Researcher: The target is the phosphopantetheine attachment site from Roseobacteraceae: MADTAQLAEKILEFLRDEIDDEDVALDAQTALFSDGLIDSFAMAGLIEFLEEETGKTIAQSDVVLENFDSIEKIVAFLSQD

The starting antibody Fv, numbered sequentially along each chain, is: VH: QVQLVQSGAEVKKPGSSVKVSCKASGGNFGVRVKSWVRQAPGQGLEWMGWIVPLFGETNYAQKFQGRVIITADESSNTAYMELNSLKSEDTAVYYCAKRQYLRDSDGSARYVMVITIWGQGTMVTVSS VL: DIVLTQTPLSLPVSLGDQASISCRSSQSVNPSSRNSYLHWYLQKPGQSPKLLIYKVSNRQSGVPDRFSGSGSGTDFTLKISRVEAEDLGVYFCSQLDEDYGTTFGAGTKLELK

A model of the two together, with the target as the first chain:
């Protein structure tokens, strides 16, 4: 649980740097790619960041919107065994 | 850590095409974004384009638009750069490169993604 | 499109000299953005480029402390406090543009007098 909250905070920090727009409200449910807040180049960067931060390998087949289009979905996906 | 290993040198005739491969090995993740940069003899570095294999998205420098095709095979961690309608001016070393995640040296939590990992280069010579 | 202008293009030195290389960007570098920072590469003869300085002033692992980077806005400088033979080569500044293309300066050749 603490690791989950820490991961969510790191993702939020990455996204704030990437989006660079104070007027964009970001929460755990905000659609990232499908709402155009980040593009595919930025999403690839996020995945690289997540692999490094978690030590996990993210399979290409798992990189789908159901798993990666919001902070909540990303954290839920990476918390699975 | 991650290494980028490119295919060997090629000699090509004007009007032909070349396809250079770049295989990522080592580390715990595959190729996500791969950039291609070339360098003519005695000249500077010239960015050609990149690919995001996860989405099939490419971005090409204007100079190469219409002549360059960058592709990737995620299952083999290999990216490819194909340059068509070769001219003598295309004689160069072609590099693939990958960005890496780096922390500030002062120990702050801020991070940057920067091209750090370069392949060994592939010499392509275009001559009659 | 970003244009990076390096000066000088050739810098003859004696070993032990201080060297200073300038890079000017046509667009201001945003220090809070992960993608728009100014970086420096060294390419030694016969080798691939290697990252030297990232995010204006951070030394990459293994880079000696005689290398320092500084600057802000559009004007950036790489300094070598005491040139050694292994420092000879071509230095490139680099910046990621708004379309995620990479721009390089034309290079500065550091060479013996």
């Amino acid at each position: 649980m603490a690791d989950t909250a820490q991961l969510a905070e790191k993702i939020l920090e990455f996204l704030r740097d990437e989006i660079d727009d104070e007027d964009v409200a970001l929460d755990a449910q905000t659609a990232l790619f499908s709402d155009g807040l980040i593009d595919s180049f930025a999403m690839a960067g996020l995945i690289e960041f997540l692999e490094e931060e978690t030590g996990k390998t993210i399979a290409q087949s798992d990189v789908v919107l159901e798993n990666f289009d919001s902070i909540e979905k990303i954290v839920a996906f990476l918390s699975q065994d | 850590q991650v290494q980028l290993v490119q295919s060997g040198a090629e000699v090509k005739k004007p009007g032909s095409s070349v396809k250079v491969s770049c295989k990522a090995s080592g580390g715990n993740f595959g190729v996500r974004v791969k950039s291609w940069v070339r360098q003519a003899p005695g000249q500077g570095l010239e960015w050609m384009g990149w690919i995001v294999p996860l989405f099939g998205e490419t971005n090409y420098a204007q100079k190469f638009q219409g002549r360059v095709i960058i592709t990737a095979d995620e299952s083999s961690n290999t990216a490819y750069m194909e340059l068509n309608s070769l001219k003598s001016e295309d004689t160069a070393v072609y590099y693939c490169a990958k960005r890496q995640y780096l922390r500030d040296s002062d120990g702050s939590a801020r991070y940057v993604m920067v091209i750090t990992i370069w392949g060994q280069g592939t010499m392509v010579t275009v001559s009659s | 499109d970003i244009v990076l202008t390096q000066t000088p293009l050739s810098l003859p030195v004696s070993l032990g000299d201080q060297a200073s290389i300038s890079c000017r960007s046509s667009q201001s570098v945003n220090p809070s953005s992960r993608n728009s920072y100014l970086h420096w590469y060294l390419q030694k003869p016969g080798q691939s480029p290697k990252l030297l300085i990232y995010k204006v002033s951070n030394r990459q692992s293994g880079v000696p402390d005689r290398f320092s980077g500084s600057g802000s806005g559009t004007d950036f400088t790489l300094k070598i406090s005491r040139v050694e033979a292994e420092d000879l080569g071509v230095y490139f500044c680099s910046q990621l543009d708004e379309d995620y293309g990479t721009t390089f300066g034309a290079g500065t050749k550091l060479e013996l007098k």

Modeller: All structures and binding outcomes here are computer predictions, not measurements.

Researcher: The first variant has heavy-chain F29L, R32T and Y101D. F29 grazes target E51, R32 salt-bridges it and contacts target E48 and I58, and Y101 rests on target F49 and E52. Is predicted binding stronger, weaker or unchanged?

Modeller: Weaker. L29 and T32 lose steady contact, and D101 only brushes target F14 and G45. Removing a positive charge and adding a negative one probably suits this acidic surface poorly. The starting design remains the parent.

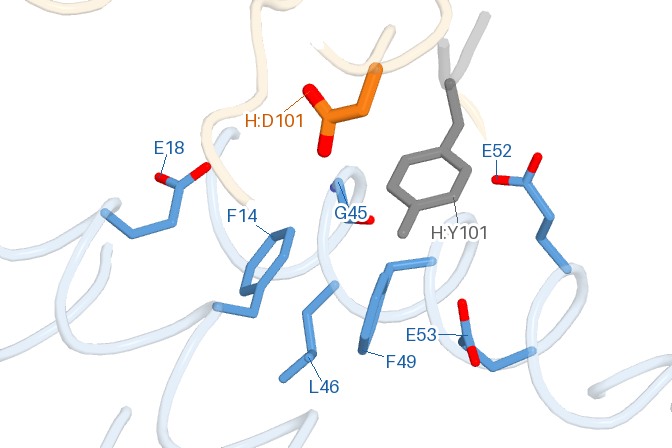
Heavy-chain Y101D near target F14, G45, F49 and E52, with the old side chain gray, the new one orange and target residues blue. Throughout, dashed lines are the polar contacts of just the one model drawn; some don't hold up in repeat predictions, and the text doesn't count them.

Researcher: Heavy-chain L54 lies against target Q60 and V63, and heavy-chain Y101 against target F49 and E52. Do L54H and Y101L undermine the parent's predicted binding?

Modeller: No, they build on it, and both carry forward. H54 keeps touching target V63 and hydrogen-bonds to its backbone, while L101 retains the tyrosine's partners. The added bond may explain the gain, though neither swap is tested alone.

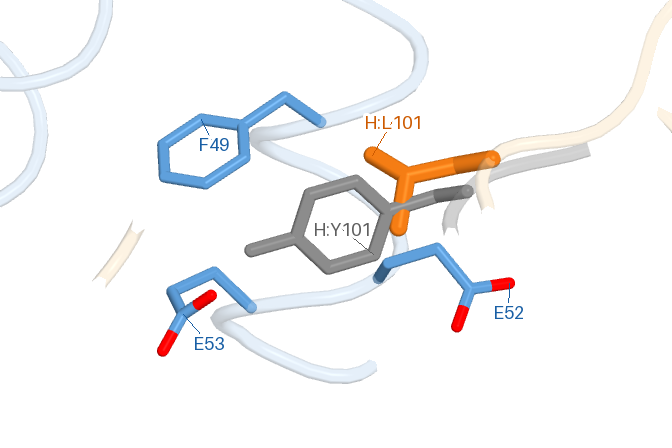
Heavy-chain Y101L beside target F49, E52 and E53.

Researcher: Heavy-chain F29 now skims target Q60, and heavy-chain L101 meets target F49 and E52. Are F29L and L101I likely to hurt?

Modeller: Yes, they are predicted to. L29 has no lasting contact. I101 trades target E52 for packing and a backbone hydrogen bond with E48, and heavy-chain V31 loses target A44. Isoleucine branches closer to the backbone and may fit less well, but either swap could be responsible.

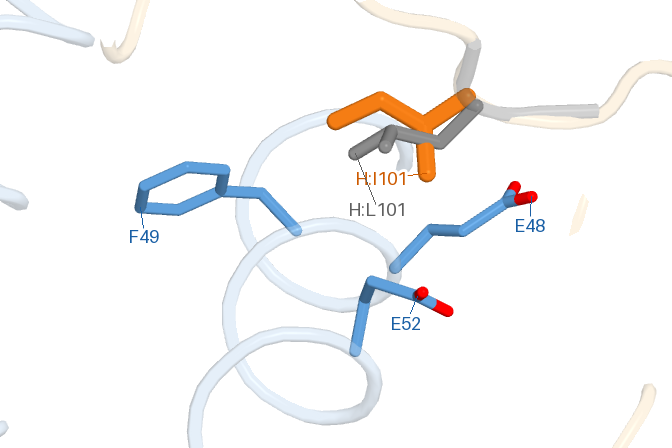
Heavy-chain L101I with target E48, F49 and E52.

Researcher: Heavy-chain R103 and R110 form salt bridges with target E53 and D17, respectively. Does the antibody bind better with R103S and R110S?

Modeller: No, predicted binding is about the same, so the parent stays. Neither serine holds a contact, while heavy-chain Y111 gains a hydrogen bond to target E53 and leaves target F14. Those bridges seem dispensable, perhaps because water competes for the charges.

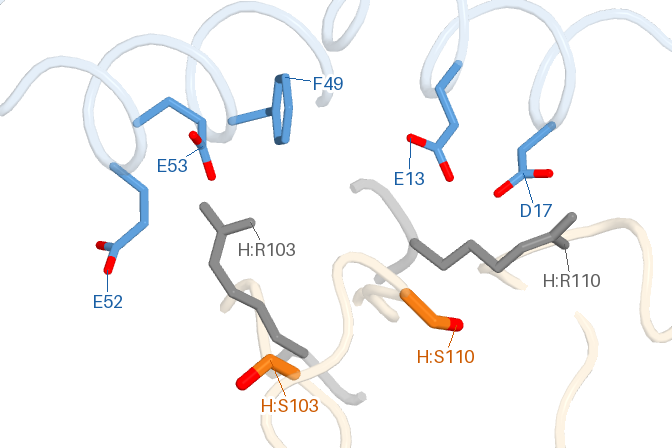
Heavy-chain R103S and R110S near target E13, D17, E52 and E53.

Researcher: Heavy-chain F55 nestles against target F33, S40 and M43, and light-chain R34 against target F14. Do F55M and R34Q make a stronger binder, a weaker one or neither?

Modeller: A weaker one, by prediction. M55 keeps only target S40, and Q34 disengages. A flexible methionine probably covers this hydrophobic patch less fully than a ring, although the light-chain loss may also count.

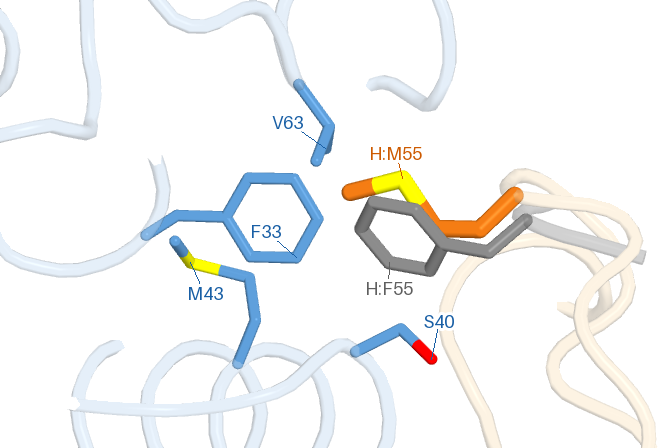
Heavy-chain F55M among target F33, S40, M43 and V63.

Researcher: Next come heavy-chain N28T, R99G and R103L. N28 hydrogen-bonds to target I58's backbone. R99 leans on target F41, bonds to its backbone and salt-bridges target E48, while R103 pairs with target E53. Does this undermine the parent?

Modeller: Yes, predicted binding falls sharply. T28 rests on target Q60 instead, G99 scarcely reaches target E48, and L103 has no steady partner. Heavy-chain R32 and M113 also lose their packing against target E48. Glycine plausibly leaves a gap and loosens the loop.

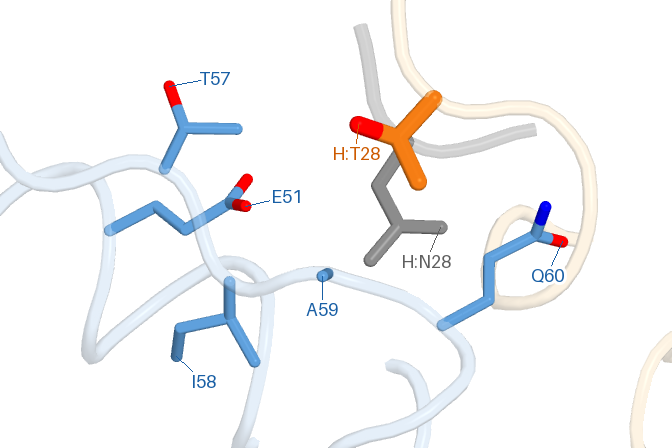
Heavy-chain N28T near target E51, I58 and Q60.

Researcher: Heavy-chain F29 lightly touches target Q60, and heavy-chain Y111 covers target F14 and F49. Should I expect F29L with Y111R to harm the interaction?

Modeller: Yes, the modelled interaction suffers. L29 loses touch, while R111 keeps target F49 and salt-bridges E52 and E53 but gives up F14. Heavy-chain R99 also loses its hydrogen bond to target F41. The new bridges may not repay lost aromatic packing, though F29L again clouds the cause.

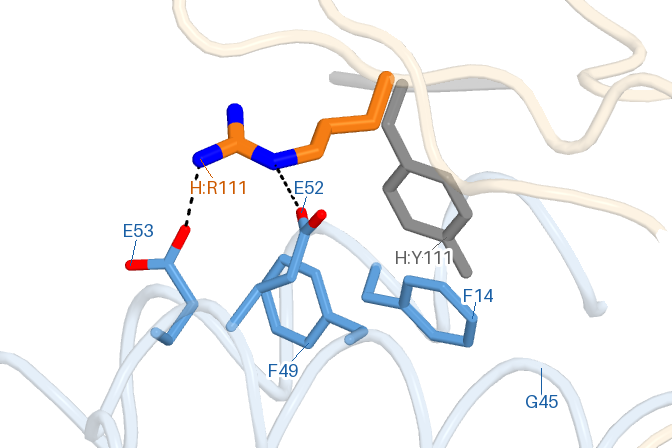
Heavy-chain Y111R with target F14, F49, E52 and E53.

Researcher: Heavy-chain V31 contacts target A44, I47 and V63, while heavy-chain A109 just reaches target E13. Is binding better with V31L and A109K?

Modeller: Yes, it is predicted to be better, and this becomes the parent. L31 spans target I47, Q60 and V63, and heavy-chain F55 now reaches that valine too. K109 only grazes target D17. The longer leucine may fill the patch better, while lysine could add general attraction to an acidic target.

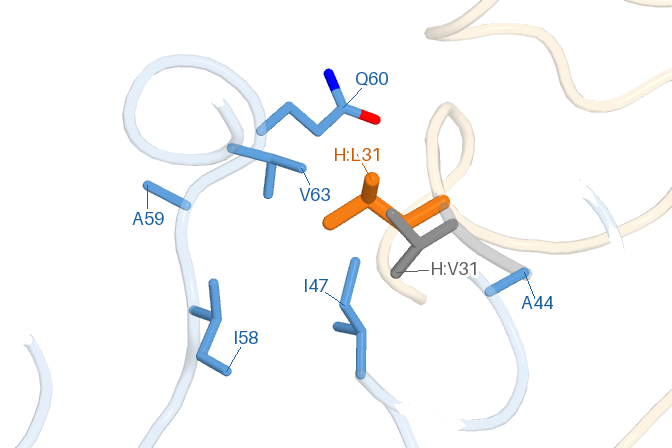
Heavy-chain V31L beside target A44, I47, Q60 and V63.

Researcher: Heavy-chain R110 now has only faint contact with target D17, as does light-chain N35 with target E18 and F41. Where do R110K and N35Y fall: stronger, weaker or no change?

Modeller: Essentially no predicted change, so neither is kept. K110 salt-bridges target D17, and Y35 lies against target E18 and F41, hydrogen-bonding to the glutamate. Heavy-chain F55 loses target V63, but the contacts don't clearly explain why the gains bring no benefit.

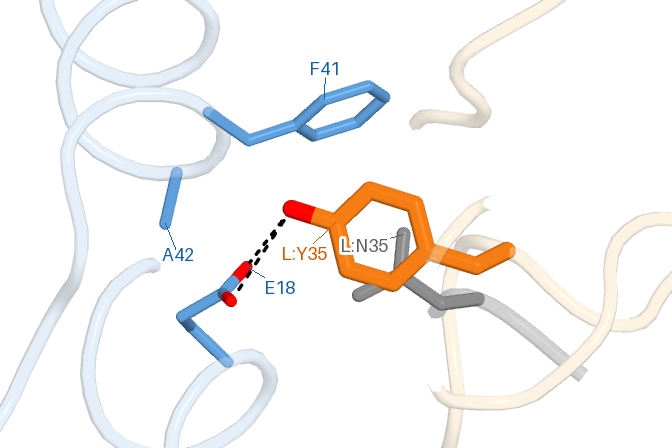
Light-chain N35Y near target E18, F41 and A42.

Researcher: Now light-chain N35Y joins light-chain D97S and heavy-chain E57S. N35 skims target E18 and F41, and D97 has no stable contact. E57 sits near the like charge of target D39, touching target S40 and hydrogen-bonding to its side chain and backbone. Does this undercut the parent?

Modeller: Yes, computed binding weakens. Y35 repeats its contacts and S97 stays free. S57 keeps a hydrogen bond to target S40 but loses the packing and backbone bond, and heavy-chain V52 leaves that serine too. Holding target S40 may matter more than relieving the repulsion.

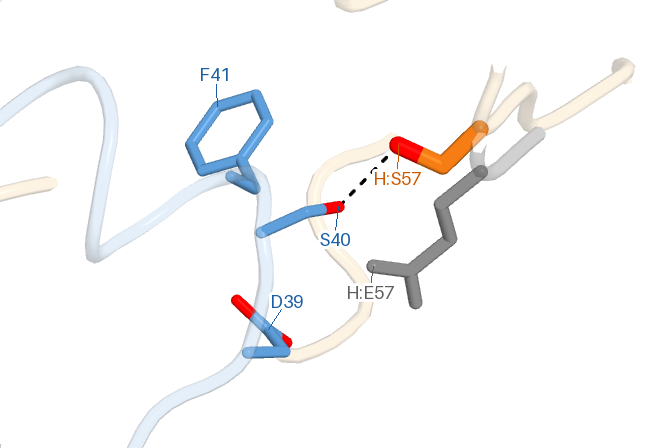
Heavy-chain E57S beside target D39, S40 and F41.

Researcher: Heavy-chain R32 salt-bridges target E48 and E51, and heavy-chain L101 contacts target F14, E48 and F49. Are R32E and L101I likely to do harm?

Modeller: Yes, predicted binding drops. E32 loses steady contact, whereas I101 keeps the leucine's partners and adds target G45. The likeliest cause is an acid facing two glutamates that previously attracted the arginine.

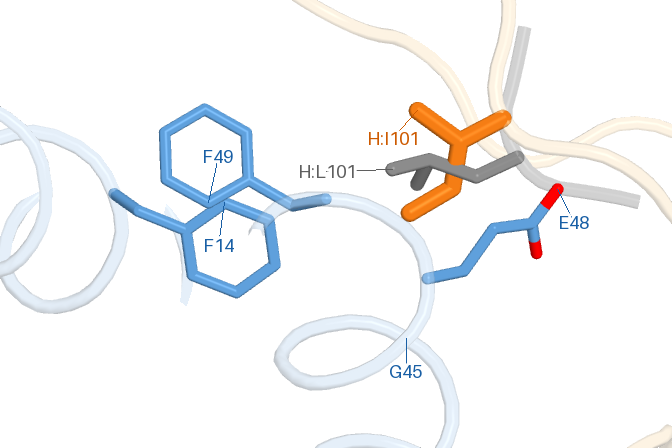
Heavy-chain L101I among target F14, G45, E48 and F49.

Researcher: Consider heavy-chain L31M, H54R and F55W. L31 meets target I47, Q60 and V63, H54 bonds to target V63's backbone, and F55 covers target F33, S40, M43 and V63. Does binding improve?

Modeller: No, it is predicted to be far worse. M31 loses target Q60, R54 abandons target V63 for Q60, and W55 retains only target S40 and M43. This patch probably cannot accommodate the longer or bulkier side chains together.

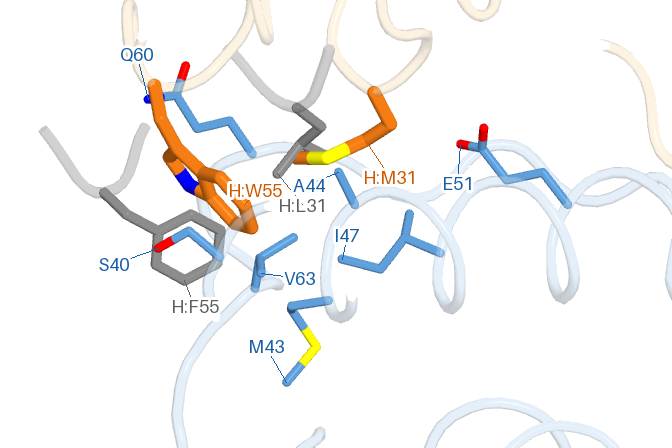
Heavy-chain L31M and F55W with target S40, M43, I47, Q60 and V63.

Researcher: Heavy-chain F55 has those same partners, and heavy-chain M113 rests on target F41 and G45. Would you class F55N with M113Q as stronger, weaker or unchanged?

Modeller: Much weaker, in the prediction. N55 only hydrogen-bonds to target S40. Q113 touches target G45 and bonds to its backbone but loses F41, and heavy-chain H54 releases target V63. Polar amides appear to be poor replacements for hydrophobic packing here.

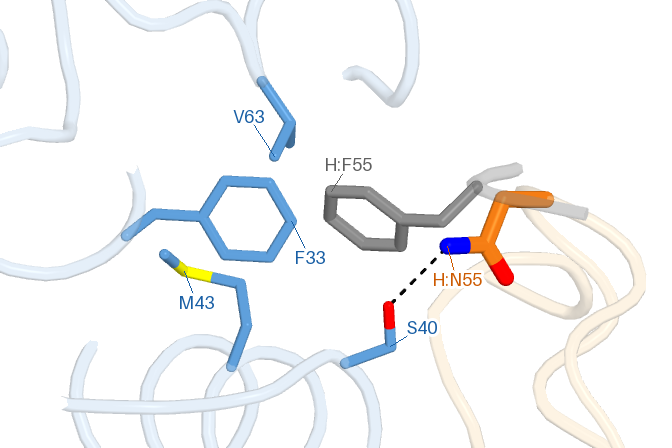
Heavy-chain F55N near target F33, S40, M43 and V63.

Researcher: Take heavy-chain R99E with light-chain D97S and Y100R. R99 now simply rests on target F41, and D97 has no steady partner. Y100 hydrogen-bonds to target E18 and lies against target D39 and F41. Do these undermine the parent?

Modeller: No, they improve its predicted binding, and all three carry forward. R100 salt-bridges target E18 and D39, both R100 and E99 keep contact with target F41, and S97 remains unengaged. Pairing with two acids without sacrificing packing probably helps, though no swap is isolated. Compared with the earlier glycine, E99 suggests that this position needs bulk more than positive charge.

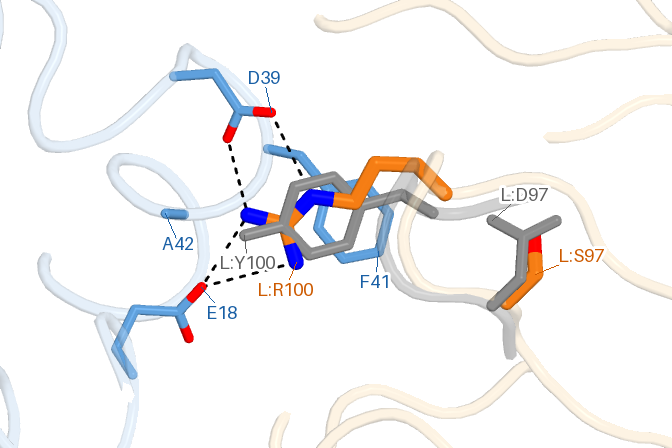
Light-chain Y100R and D97S with target E18, D39 and F41.

Researcher: What about heavy-chain N28S, L31S and L101I? N28 hydrogen-bonds to target E51 and I58's backbone, L31 touches target I47, Q60 and V63, and L101 meets target F14, G45, E48 and F49. Is the interaction likely to suffer?

Modeller: Yes, it is expected to. S28 keeps only target E51, S31 keeps only target I47, and I101 loses target F49. The serines are probably too short, and isoleucine may again fit poorly.

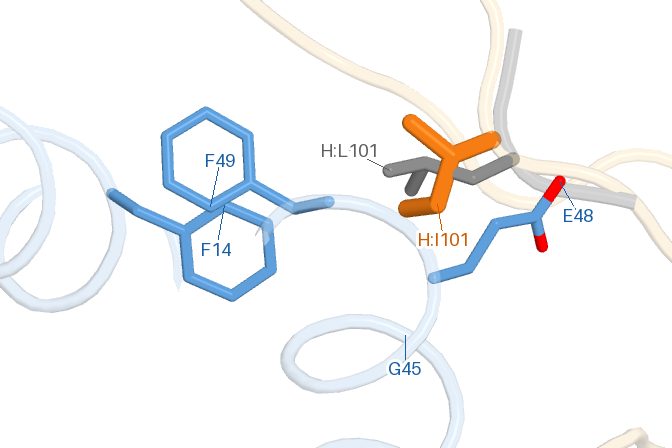
Heavy-chain L101I beside target F14, G45, E48 and F49.

Researcher: Which design is best overall?

Modeller: The one carrying heavy-chain V31L, L54H, R99E, Y101L and A109K with light-chain D97S and Y100R. It is predicted to bind far better than the start, with a confidently modelled interface: VH: QVQLVQSGAEVKKPGSSVKVSCKASGGNFGLRVKSWVRQAPGQGLEWMGWIVPHFGETNYAQKFQGRVIITADESSNTAYMELNSLKSEDTAVYYCAKEQLLRDSDGSKRYVMVITIWGQGTMVTVSS VL: DIVLTQTPLSLPVSLGDQASISCRSSQSVNPSSRNSYLHWYLQKPGQSPKLLIYKVSNRQSGVPDRFSGSGSGTDFTLKISRVEAEDLGVYFCSQLSEDRGTTFGAGTKLELK

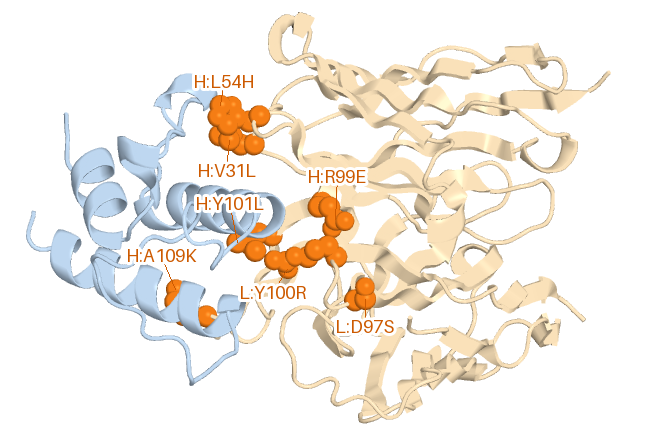
The final complex, with the target pale blue, the binder pale orange and side chains that differ from the start as orange spheres.

Researcher: What does this target want from a binder?

Modeller: The predictions favor closely fitted hydrophobic side chains with well-placed positive charges, though every lesson comes from combined swaps. On the heavy chain, that means L31 against target I47 and V63, F55 against target F33 and M43, and L101 and Y111 against target F14 and F49. Target F41 is best kept surrounded by heavy-chain V33, W50, M113 and a substantial side chain at 99.

They also favor arginine at heavy-chain 32, facing target E51, and at light-chain 100, facing target E18 and D39. Heavy-chain N28, H54 and E57 supply hydrogen bonds to the target backbone at I58, V63 and S40, respectively.

They disfavor heavy-chain variants that replace F55 or R32, or carry leucine at 29, serine at 31 or 57, glycine at 99, or aspartate or isoleucine at 101. Extra salt bridges alone do not assure better predicted binding, especially when they cost packing.